# Reading an antibody interface on an I42-family protease inhibitor

The target is a protease inhibitor I42 family protein from Oceanirhabdus seepicola. The binder is an antibody Fv, a heavy-chain and a light-chain variable domain.

Target sequence: MCEKYLKEKKGTISILPFIPYYLKVGEDFVIELKENHFSSFRWHLSNYDRDLISLISKKSFDLAPIHILGRKHIVIWKFRSFYYGKITLQFNLYRSWEGINSSVEKLIYYITII

Starting binder sequence: VH: QVQLVQSGAEVKKPGSSVKVSCKASGYTFTNYIINWVRQAPGQGLEWMGWIFPGHGTTYYNPKFKGRVTITADKSTSTAYMELSSLRSEDTAVYYCARSDRGRAMAYWGQGTTVTVSS VL: DIVMTQSPDSLAVSLGERATINCRSSQSTDEIDYKYKFEWYQQKPGQPPKLLIYKASKRFSGVPDRFSGSGSGTDFTLTISSLQAEDVAVYYCFHPGSETYTFGGGTKVEIK

Predicted structure:
């Protein structure tokens, strides 16, 4: 695993879909999403309350051992929280030119900032 | 009326420390981020860091990491910035500024002049 | 970290004419919430800075309509559509990077 991958996650909280999380203002959190490098399917984030959180980094990292199923990578979406409130983040997997109505998978993250 | 009132001007010798206060009023102190920004004479603005007084979480500009400590006292609604190992280059006006929900630094203190001279 | 380059360093504009100030970031903002934190500040001599524009294009409360912000990617612009005497000041762009907040170097606006 790349040292850059571990550095990107340092000091953050990794969250899972569909499980509610409670975070403090000022905490950084990450959502890790897998994409197949050889397909055109990409994760897209729907609109969210940017007054409460901000996407501060989005980076891709290769998973070296997954070459049999095509080249796959992890995309780390890193957020910083700035204000208290409730947030739902929705990710949809689709080809960018086909739009959200073509989505083949949906992930939802429930976050309460205190 | 949101108001941030800072402590008075300071004259310091190189190698010493300075602690500037920022007393907040007109809002719930624990709910908003306080930033610290400085401006050397004839120079631009430089962000130093921020604190969320509700939890005490801080973020620092790496340029100042190791010399800057930002704190908050909830009982007096006062934020503090302490800069150690002062150099002549630290001569500046130091501002506190409150961030707003979905807006940047909307409310500013009057500034505190710190002069570092031997 | 992100470097903000403001241009010009100074600008002389006749009363009632348009003033345009540019700010370029060293990195693209398309993949992060960069523009939602992009801001413009005004500072007059002896005063603290004042917030003019936040989220790249939204005027803060009490800011006259002659001030507008625009931009995306690496390039952002502050426009004063009809310069007034009270607009003589130094203007700063501001961008929160991934870890730190960065000001541009400033643009001094004067009456020609």
């Amino acid at each position: 695993m790349c040292e850059k991958y571990l550095k990107e996650k340092k000091g953050t909280i990794s969250i899972l879909p569909f499980i509610p999380y409670y975070l403090k203002v000022g905490e950084d959190f990450v959502i890790e999403l897998k994409e197949n490098h050889f397909s055109s399917f990409r994760w897209h984030l729907s609109n969210y309350d940017r007054d409460l959180i901000s996407l501060i980094s989005k980076k891709s990292f290769d998973l070296a051992p997954i070459h049999i199923l095509g080249r796959k990578h992890i995309v780390i979406w890193k957020f910083r929280s700035f204000y208290y409130g409730k947030i739902t983040l929705q990710f949809n997997l689709y080809r960018s030119w086909e739009g959200i109505n073509s989505s083949v998978e949906k992930l939802i993250y429930y976050i309460t900032i205190i | 009326q949101v108001q941030l009132v800072q402590s008075g001007a300071e004259v310091k010798k190189p190698g010493s420390s300075v602690k500037v206060s920022c007393k907040a009023s007109g809002y719930t102190f624990t709910n908003y981020i306080i930033n610290w920004v400085r401006q050397a004479p004839g120079q631009g603005l430089e962000w130093m860091g921020w604190i969320f007084p509700g939890h005490g979480t801080t973020y620092y500009n790496p340029k100042f990491k190791g010399r800057v400590t930002i704190t908050a006292d909830k009982s007096t609604s006062t934020a503090y910035m302490e800069l150690s190992s002062l150099r002549s280059e630290d001569t500046a006006v130091y501002y506190c500024a409150r961030s707003d929900r979905g807006r940047a630094m909307a409310y500013w203190g009057q500034g505190t002049t710190v002069t570092v001279s031997s | 970290d992100i470097v903000m380059t403001q241009s010009p360093d100074s600008l002389a504009v006749s009363l009632g004419e348009r003033a345009t100030i540019n700010c370029r970031s060293s990195q693209s903002t398309d993949e992060i919430d960069y523009k939602y934190k992009f801001e413009w500040y005004q500072q007059k001599p002896g005063q603290p800075p004042k917030l003019l524009i936040y989220k790249a294009s939204k005027r803060f409360s009490g800011v006259p309509d002659r001030f507008s912000g625009s931009g995306s990617g690496t390039d952002f612009t502050l426009t004063i559509s009809s310069l007034q005497a009270e607009d003589v000041a130094v203007y700063y762009c501001f961008h929160p990077g991934s870890e730190t907040y960065t000001f541009g170097g400033g643009t001094k606006v004067e009456i020609k």

All structures here are computed, and each change in binding is a prediction model's own rating of the modelled interface; nothing is measured. Residues are numbered sequentially along each chain.

## The site

The modelled epitope mixes several surfaces. Target F82, Y83 and Y84 form an aromatic patch facing the heavy chain. Target D49 and D51 are acidic, with basic R50 between them. Target K24 to D28 meets CDR-H2, and target I53 to I56 lies near the light chain.

Each variant below is compared with the baseline, the best design so far. Its changes carry forward only if it becomes the new baseline.

## CDR-H2 and CDR-L1

Problem: What happens with heavy-chain F52H + T57N and light-chain E31D? In CDR-H2, F52 rests against target V25 and T57 against target G26. In CDR-L1, E31 only grazes target L55 and K58.

Solution: The modelled interface improves, and this variant becomes the baseline. H52 keeps V25, while N57 stays on G26 and adds an H-bond to the backbone of V25. D31 still grazes L55. The extra polar contact from N57 may help, but the three changes are not separated.

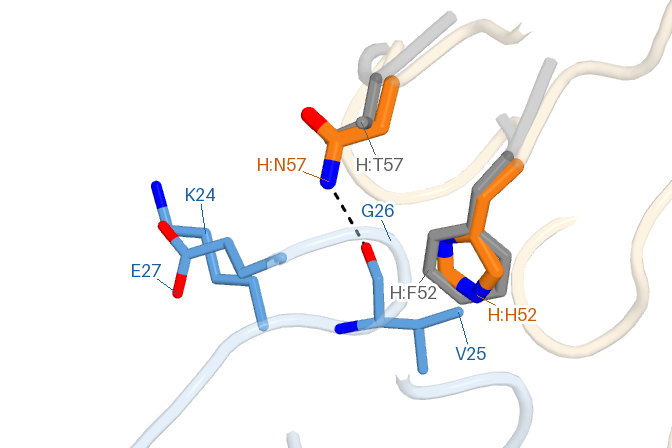
Heavy-chain F52H and T57N near target K24, V25, G26 and E27, with old side chains gray, new ones orange and target residues blue. Throughout, dashed lines are the polar contacts of just the one model drawn; the discussion ignores those that don't recur across predictions.

Problem: Can the baseline take heavy-chain H55Q + G102N and light-chain D33W? H55 touches target K24, V25 and I114 and H-bonds to the backbone of I114. G102, in CDR-H3, brushes target D51, F82 and Y83. D33, in CDR-L1, H-bonds to target Y48 and forms a salt bridge with target R50.

Solution: The modelled interface deteriorates sharply, so the baseline stays. The model offers no trustworthy placement for the new side chains. Tryptophan cannot replace the charge of D33 opposite R50, a likely cost, though any of the three changes could contribute.

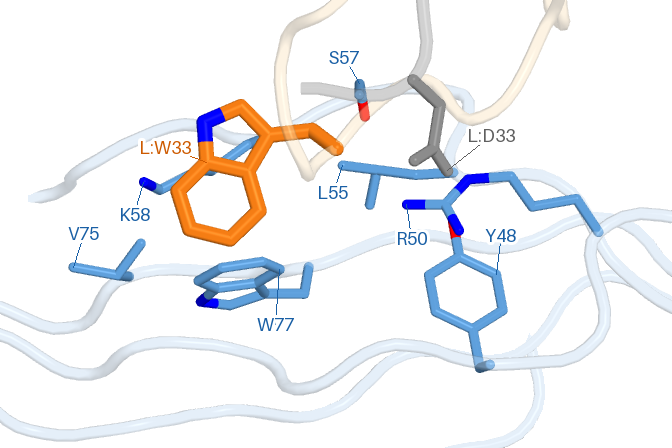
Light-chain D33W laid onto the earlier design's pose, near target Y48, R50, L55, S57, K58, V75 and W77.

Problem: How do heavy-chain N57Q and light-chain D33G fare together? N57 H-bonds to the backbone of target V25 and lies on target G26, while D33 holds target R50 and Y48.

Solution: This variant also loses ground, less severely, and is not kept. Q57 stays on G26 without the H-bond, and G33 has no lasting contact. Heavy-chain R103 also loses its H-bond to target S54. The missing negative charge opposite R50 is a plausible reason, but the pair cannot be split.

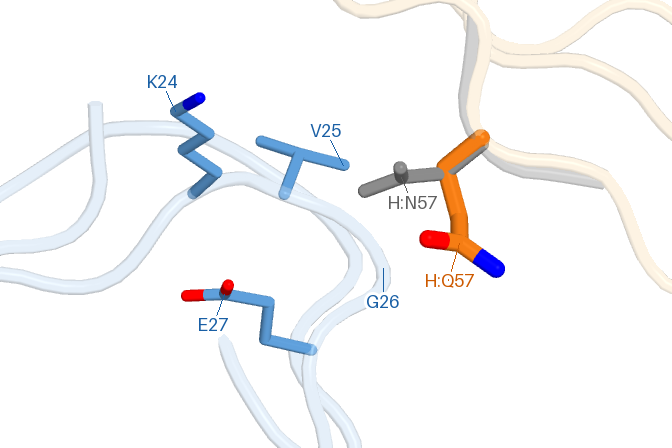
Heavy-chain N57Q near target K24, V25, G26 and E27.

## CDR-H1, CDR-H3 and CDR-L1

Problem: Do heavy-chain N31D + R103A alter the prediction? N31, in CDR-H1, lies against target Y84. R103, in CDR-H3, touches target F82 and H-bonds to target S54.

Solution: The modelled interface holds level, and the baseline is unchanged. D31 stays on Y84, while A103 reaches nothing lasting. Small contact shifts elsewhere go both ways, so the polar contact from R103 may contribute little overall.

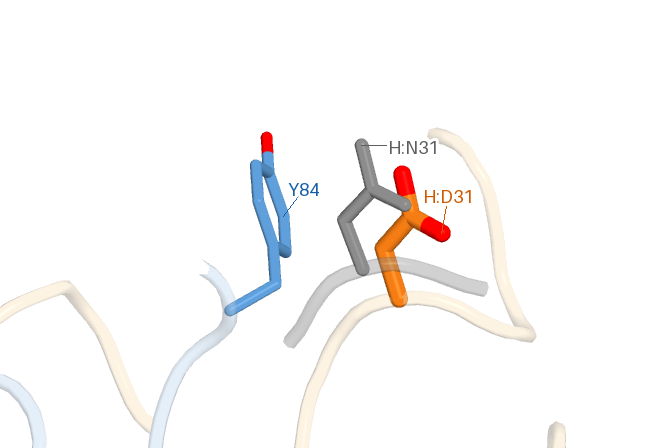
Heavy-chain N31D near target Y84.

Problem: Does the shape of a greasy side chain matter at light-chain I32L? This CDR-L1 residue rests on target L45.

Solution: There is no clear change in the modelled interface, and the baseline stays. L32 loses the L45 contact, and heavy-chain R103 loses its H-bond to target S54. Leucine and isoleucine are similar in size and greasiness, which may be why the swap is tolerated.

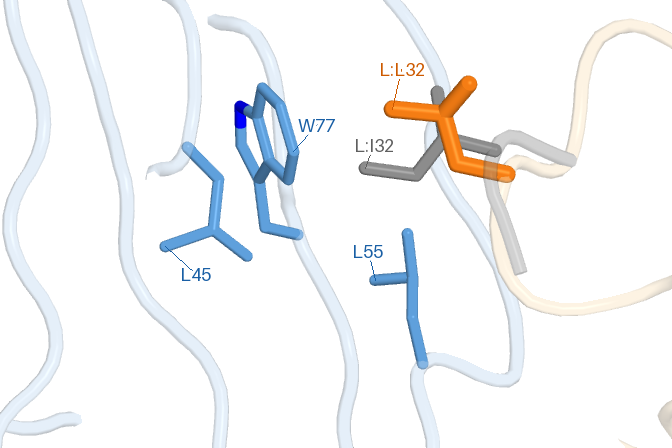
Light-chain I32L near target L45, L55 and W77.

Problem: What follows from heavy-chain N57Y and light-chain Y36Q + Y101A? N57 contacts target V25 and G26, Y36 in CDR-L1 lies on target R50, and Y101 in CDR-L3 grazes target F82.

Solution: The modelled interface deteriorates sharply, leaving the baseline in place. Y57 moves to target K24 and gives up both earlier contacts. Q36 keeps R50, but A101 reaches nothing. Heavy-chain Y32, Y59 and R103 each lose an H-bond too, so a broad loss of polar contacts may explain the drop; no single change can be blamed.

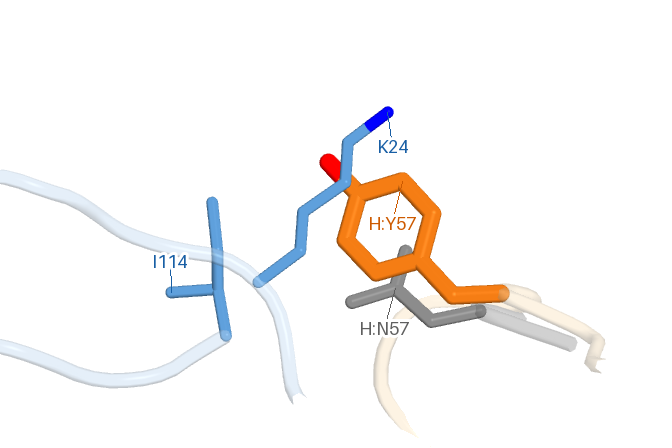
Heavy-chain N57Y near target K24 and I114, with the old binder laid onto the new pose.

Problem: Can heavy-chain N31I + G102A and light-chain I32L work together? N31 lies on target Y84, G102 grazes target D51, F82 and Y83, and I32 rests on target L45.

Solution: The modelled interface is about as good as before, so the baseline remains. I31 now meets both Y83 and Y84, A102 grazes only D51, and L32 again loses L45. Greasy I31 suits the aromatic patch, but any benefit may be offset elsewhere.

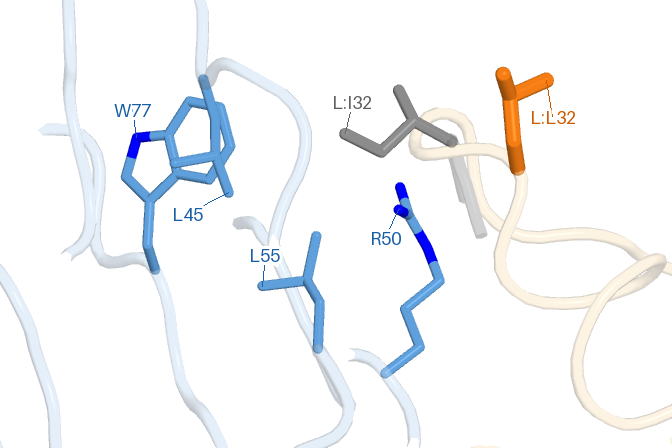
Light-chain I32L near target L45, R50, L55 and W77.

## CDR-L3 beside F82

Problem: What does light-chain P96Y do? P96 sits in CDR-L3 and makes no lasting contact with the target.

Solution: The modelled interface improves, giving a new baseline. Y96 lies against target F82, while heavy-chain I33 and W50 shift from F82 to target V25 and G26. Light-chain I32 also gains target I56. An aromatic side chain meeting an aromatic target residue is the likely benefit.

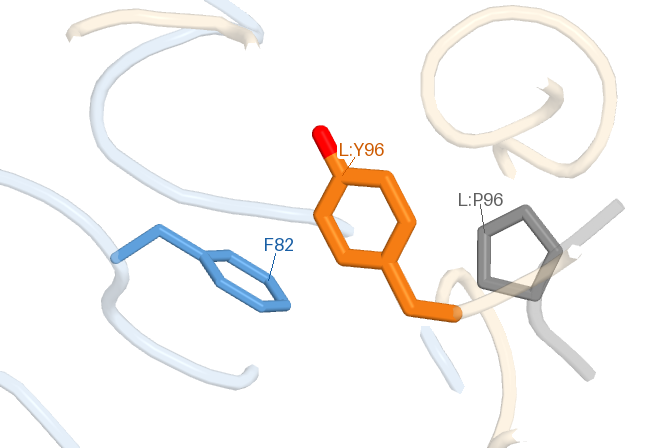
Light-chain P96Y near target F82.

## CDR-H3 and the acidic patch

Problem: Can heavy-chain R101M + light-chain I32K hold the interface? R101, in CDR-H3, forms salt bridges with target D49 and D51 and touches Y83. I32 now rests on target L55, I56 and S57.

Solution: The modelled interface deteriorates, and the baseline stays. M101 keeps its contacts with D51 and Y83 but not the salt bridges. K32 only grazes target R50, which is also positive. Poorly matched charge is a likely reason, at either position or both.

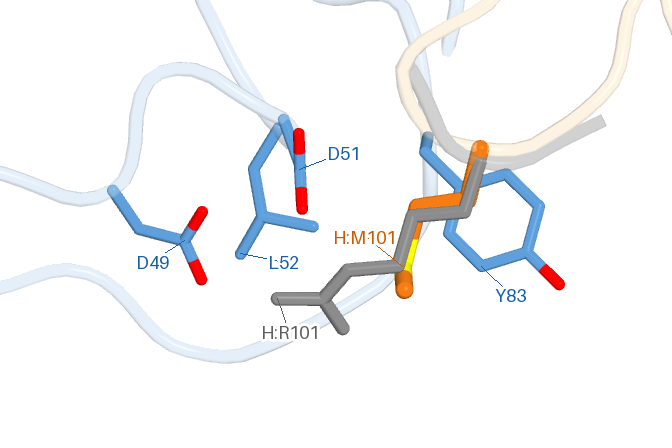
Heavy-chain R101M near target D49, D51, L52 and Y83.

Problem: What if the same arginine becomes lysine, heavy-chain R101K? The old residue has the same salt bridges to target D49 and D51.

Solution: The prediction barely moves, and the baseline is retained. K101 still touches target D51 and Y83, though no salt bridge is modelled. Keeping a positive charge near the two acids may be enough to hold the interface level.

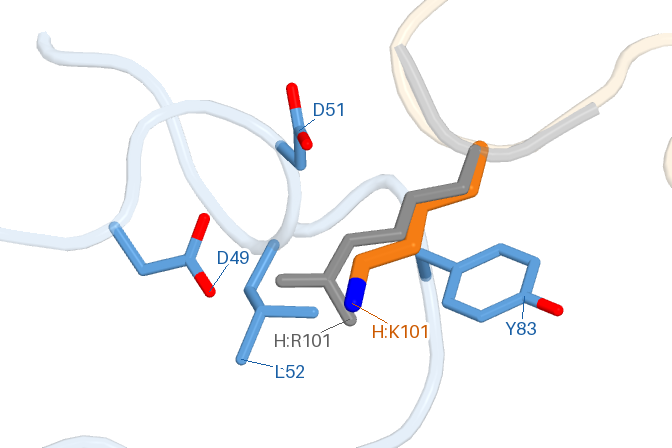
Heavy-chain R101K near target D49, D51, L52 and Y83.

Problem: Do heavy-chain Y32F + D100I matter? Y32, in CDR-H1, lies on target Y83, and D100, in CDR-H3, only grazes it.

Solution: Neither gain nor loss is clear in the modelled interface, so the baseline stays. F32 remains on Y83 and I100 still grazes it. The aromatic ring at position 32 is preserved, which probably matters more than its hydroxyl.

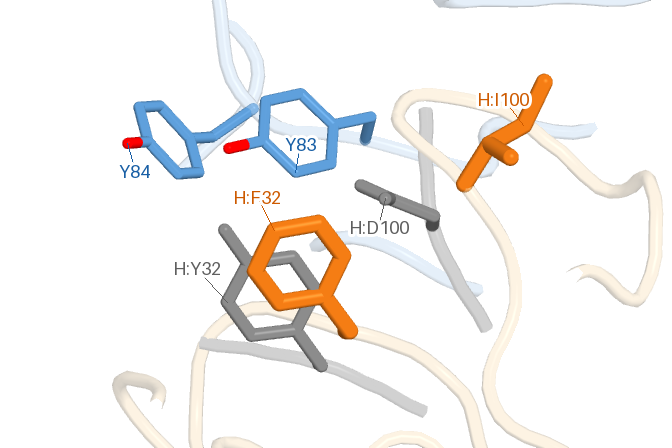
Heavy-chain Y32F and D100I near target Y83 and Y84.

## CDR-L1 facing R50

Problem: Could an acid serve at light-chain Y36D? Y36 lies against target R50.

Solution: The modelled interface is essentially unchanged, and the baseline holds. D36 stays on R50 and adds a salt bridge. Its charge may simply offset the lost aromatic surface, especially as D33 already pairs with R50.

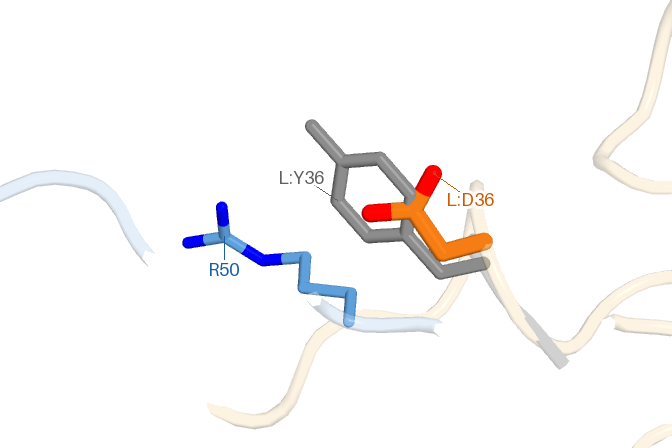
Light-chain Y36D near target R50.

## CDR-H2 and CDR-L3 around the aromatic patch

Problem: What do heavy-chain G54R + light-chain Y101W bring? G54, in CDR-H2, makes no lasting contact, while Y101, in CDR-L3, H-bonds to target R80.

Solution: The modelled interface improves, and both changes enter the new baseline. R54 lies against target V25 and Y84, and W101 against target F82. Heavy-chain I33 and W50 return to F82 as well, although N57 loses its H-bond to V25. Larger side chains covering more of the aromatic patch are a likely reason, with credit shared.

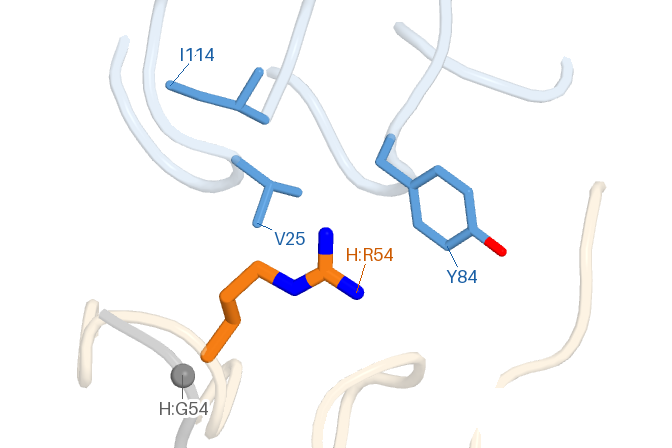
Heavy-chain G54R near target V25, Y84 and I114.

## Polar contacts at CDR-H2 and CDR-L1

Problem: Are heavy-chain N57D + light-chain D31S compatible with this baseline? N57 lies on target G26, and D31 on target L55.

Solution: The modelled interface deteriorates sharply, so the baseline stands. Yet D57 forms a salt bridge with target K24, and S31 H-bonds to the backbone of L55. Heavy-chain I33 and W50 lose F82. The contacts do not settle the cause; a negative charge near target E27 and D28 is one possible cost.

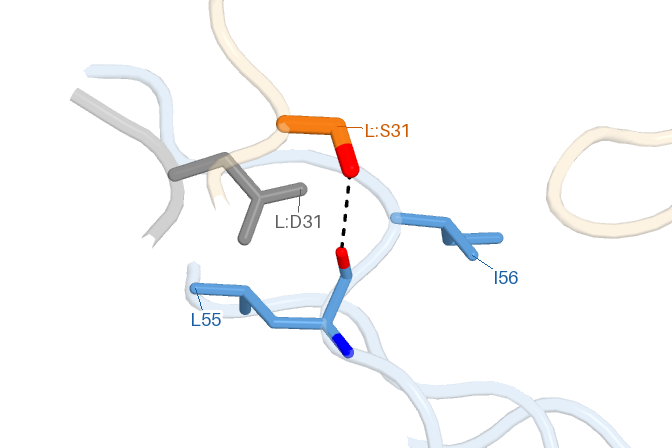
Light-chain D31S near target L55 and I56.

## The CDR-H1 and CDR-H3 core

Problem: Can heavy-chain I33V + R101H preserve the core? I33 rests on target F82, while R101 forms a salt bridge with target D49 and touches D51 and Y83.

Solution: A sharp deterioration of the modelled interface follows, and the baseline is kept. V33 only grazes F82, and H101 keeps Y83 alone. Valine is smaller and histidine is usually less charged than arginine, so either change could weaken the site.

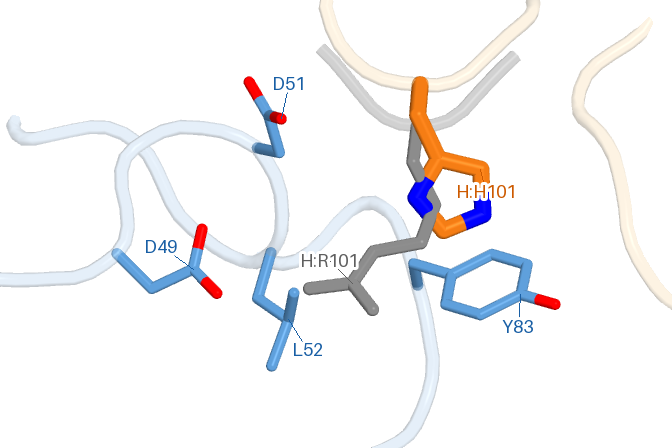
Heavy-chain R101H near target D49, D51, L52 and Y83.

## CDR-H2 facing G26, D28 and R80

Problem: What becomes of heavy-chain Y59P + light-chain I32V? Y59 H-bonds to target D28 and the backbone of G26, and lies on R80. I32 just grazes target R50.

Solution: The modelled interface deteriorates, and the baseline survives. P59 makes no lasting contact, V32 still grazes R50, and the whole pose shifts. Proline lacks tyrosine's ring and hydroxyl, a likely cost, though the pair is not separated.

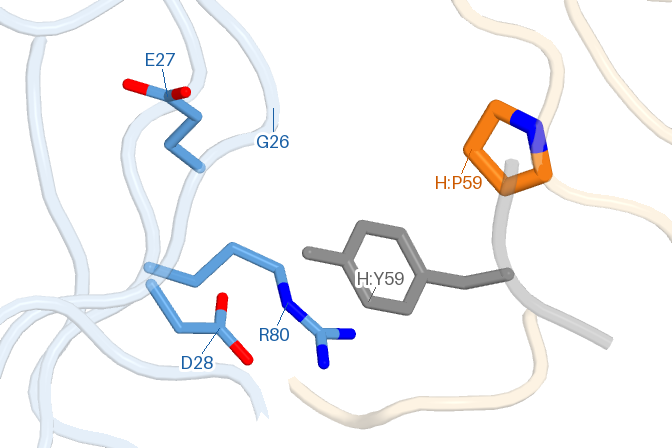
Heavy-chain Y59P near target G26, E27, D28 and R80.

## The final design

The best design is the variant that added heavy-chain G54R and light-chain Y101W. Against the start, it also carries heavy-chain F52H + T57N and light-chain E31D + P96Y. Its modelled interface is far better than the starting one, and the predicted pose is confident.

Final binder sequence: VH: QVQLVQSGAEVKKPGSSVKVSCKASGYTFTNYIINWVRQAPGQGLEWMGWIHPRHGNTYYNPKFKGRVTITADKSTSTAYMELSSLRSEDTAVYYCARSDRGRAMAYWGQGTTVTVSS VL: DIVMTQSPDSLAVSLGERATINCRSSQSTDDIDYKYKFEWYQQKPGQPPKLLIYKASKRFSGVPDRFSGSGSGTDFTLTISSLQAEDVAVYYCFHYGSETWTFGGGTKVEIK

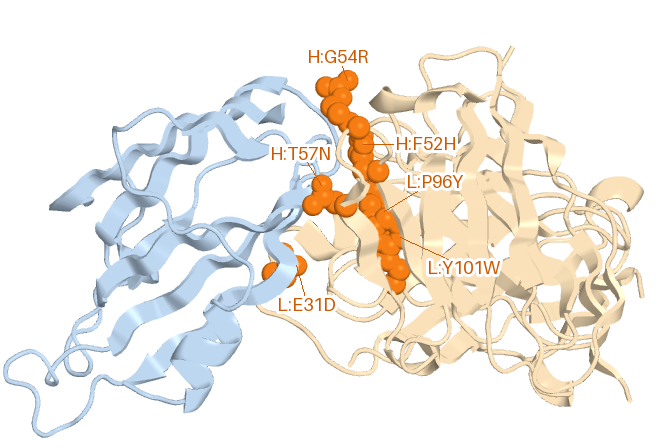
The whole final complex, with the target pale blue, the binder pale orange and the side chains that differ from the start as orange spheres.

## What this target wants from a binder

The predictions favor broad, greasy or aromatic cover over target F82, Y83 and Y84. Heavy-chain I33, W50 and Y32 supply much of it, joined by light-chain W101. Phenylalanine also serves at heavy-chain 32. Light-chain Y96 helped when introduced, although its contact with F82 is absent from the final model.

Charge should complement the target. Heavy-chain 101 favors a positive side chain facing D49 and D51: lysine holds level, while the variants with methionine or histidine fare worse, each alongside another change. Light-chain K55 also pairs with D51. Light-chain D33 faces R50, and both variants that remove its acid do worse, again in combinations.

In CDR-H2, Y59 appears valuable for its polar and aromatic contacts, and asparagine is the best-supported choice at 57. Glutamine, tyrosine and aspartate there all appear in weaker variants, never tested alone. R54 adds reach towards V25 and Y84.

Some positions are forgiving. Light-chain 32 accepts leucine, while lysine there is suspect, and light-chain 36 accepts aspartate. The main things to avoid are losing the charges opposite D49, D51 and R50, and thinning the cover over F82.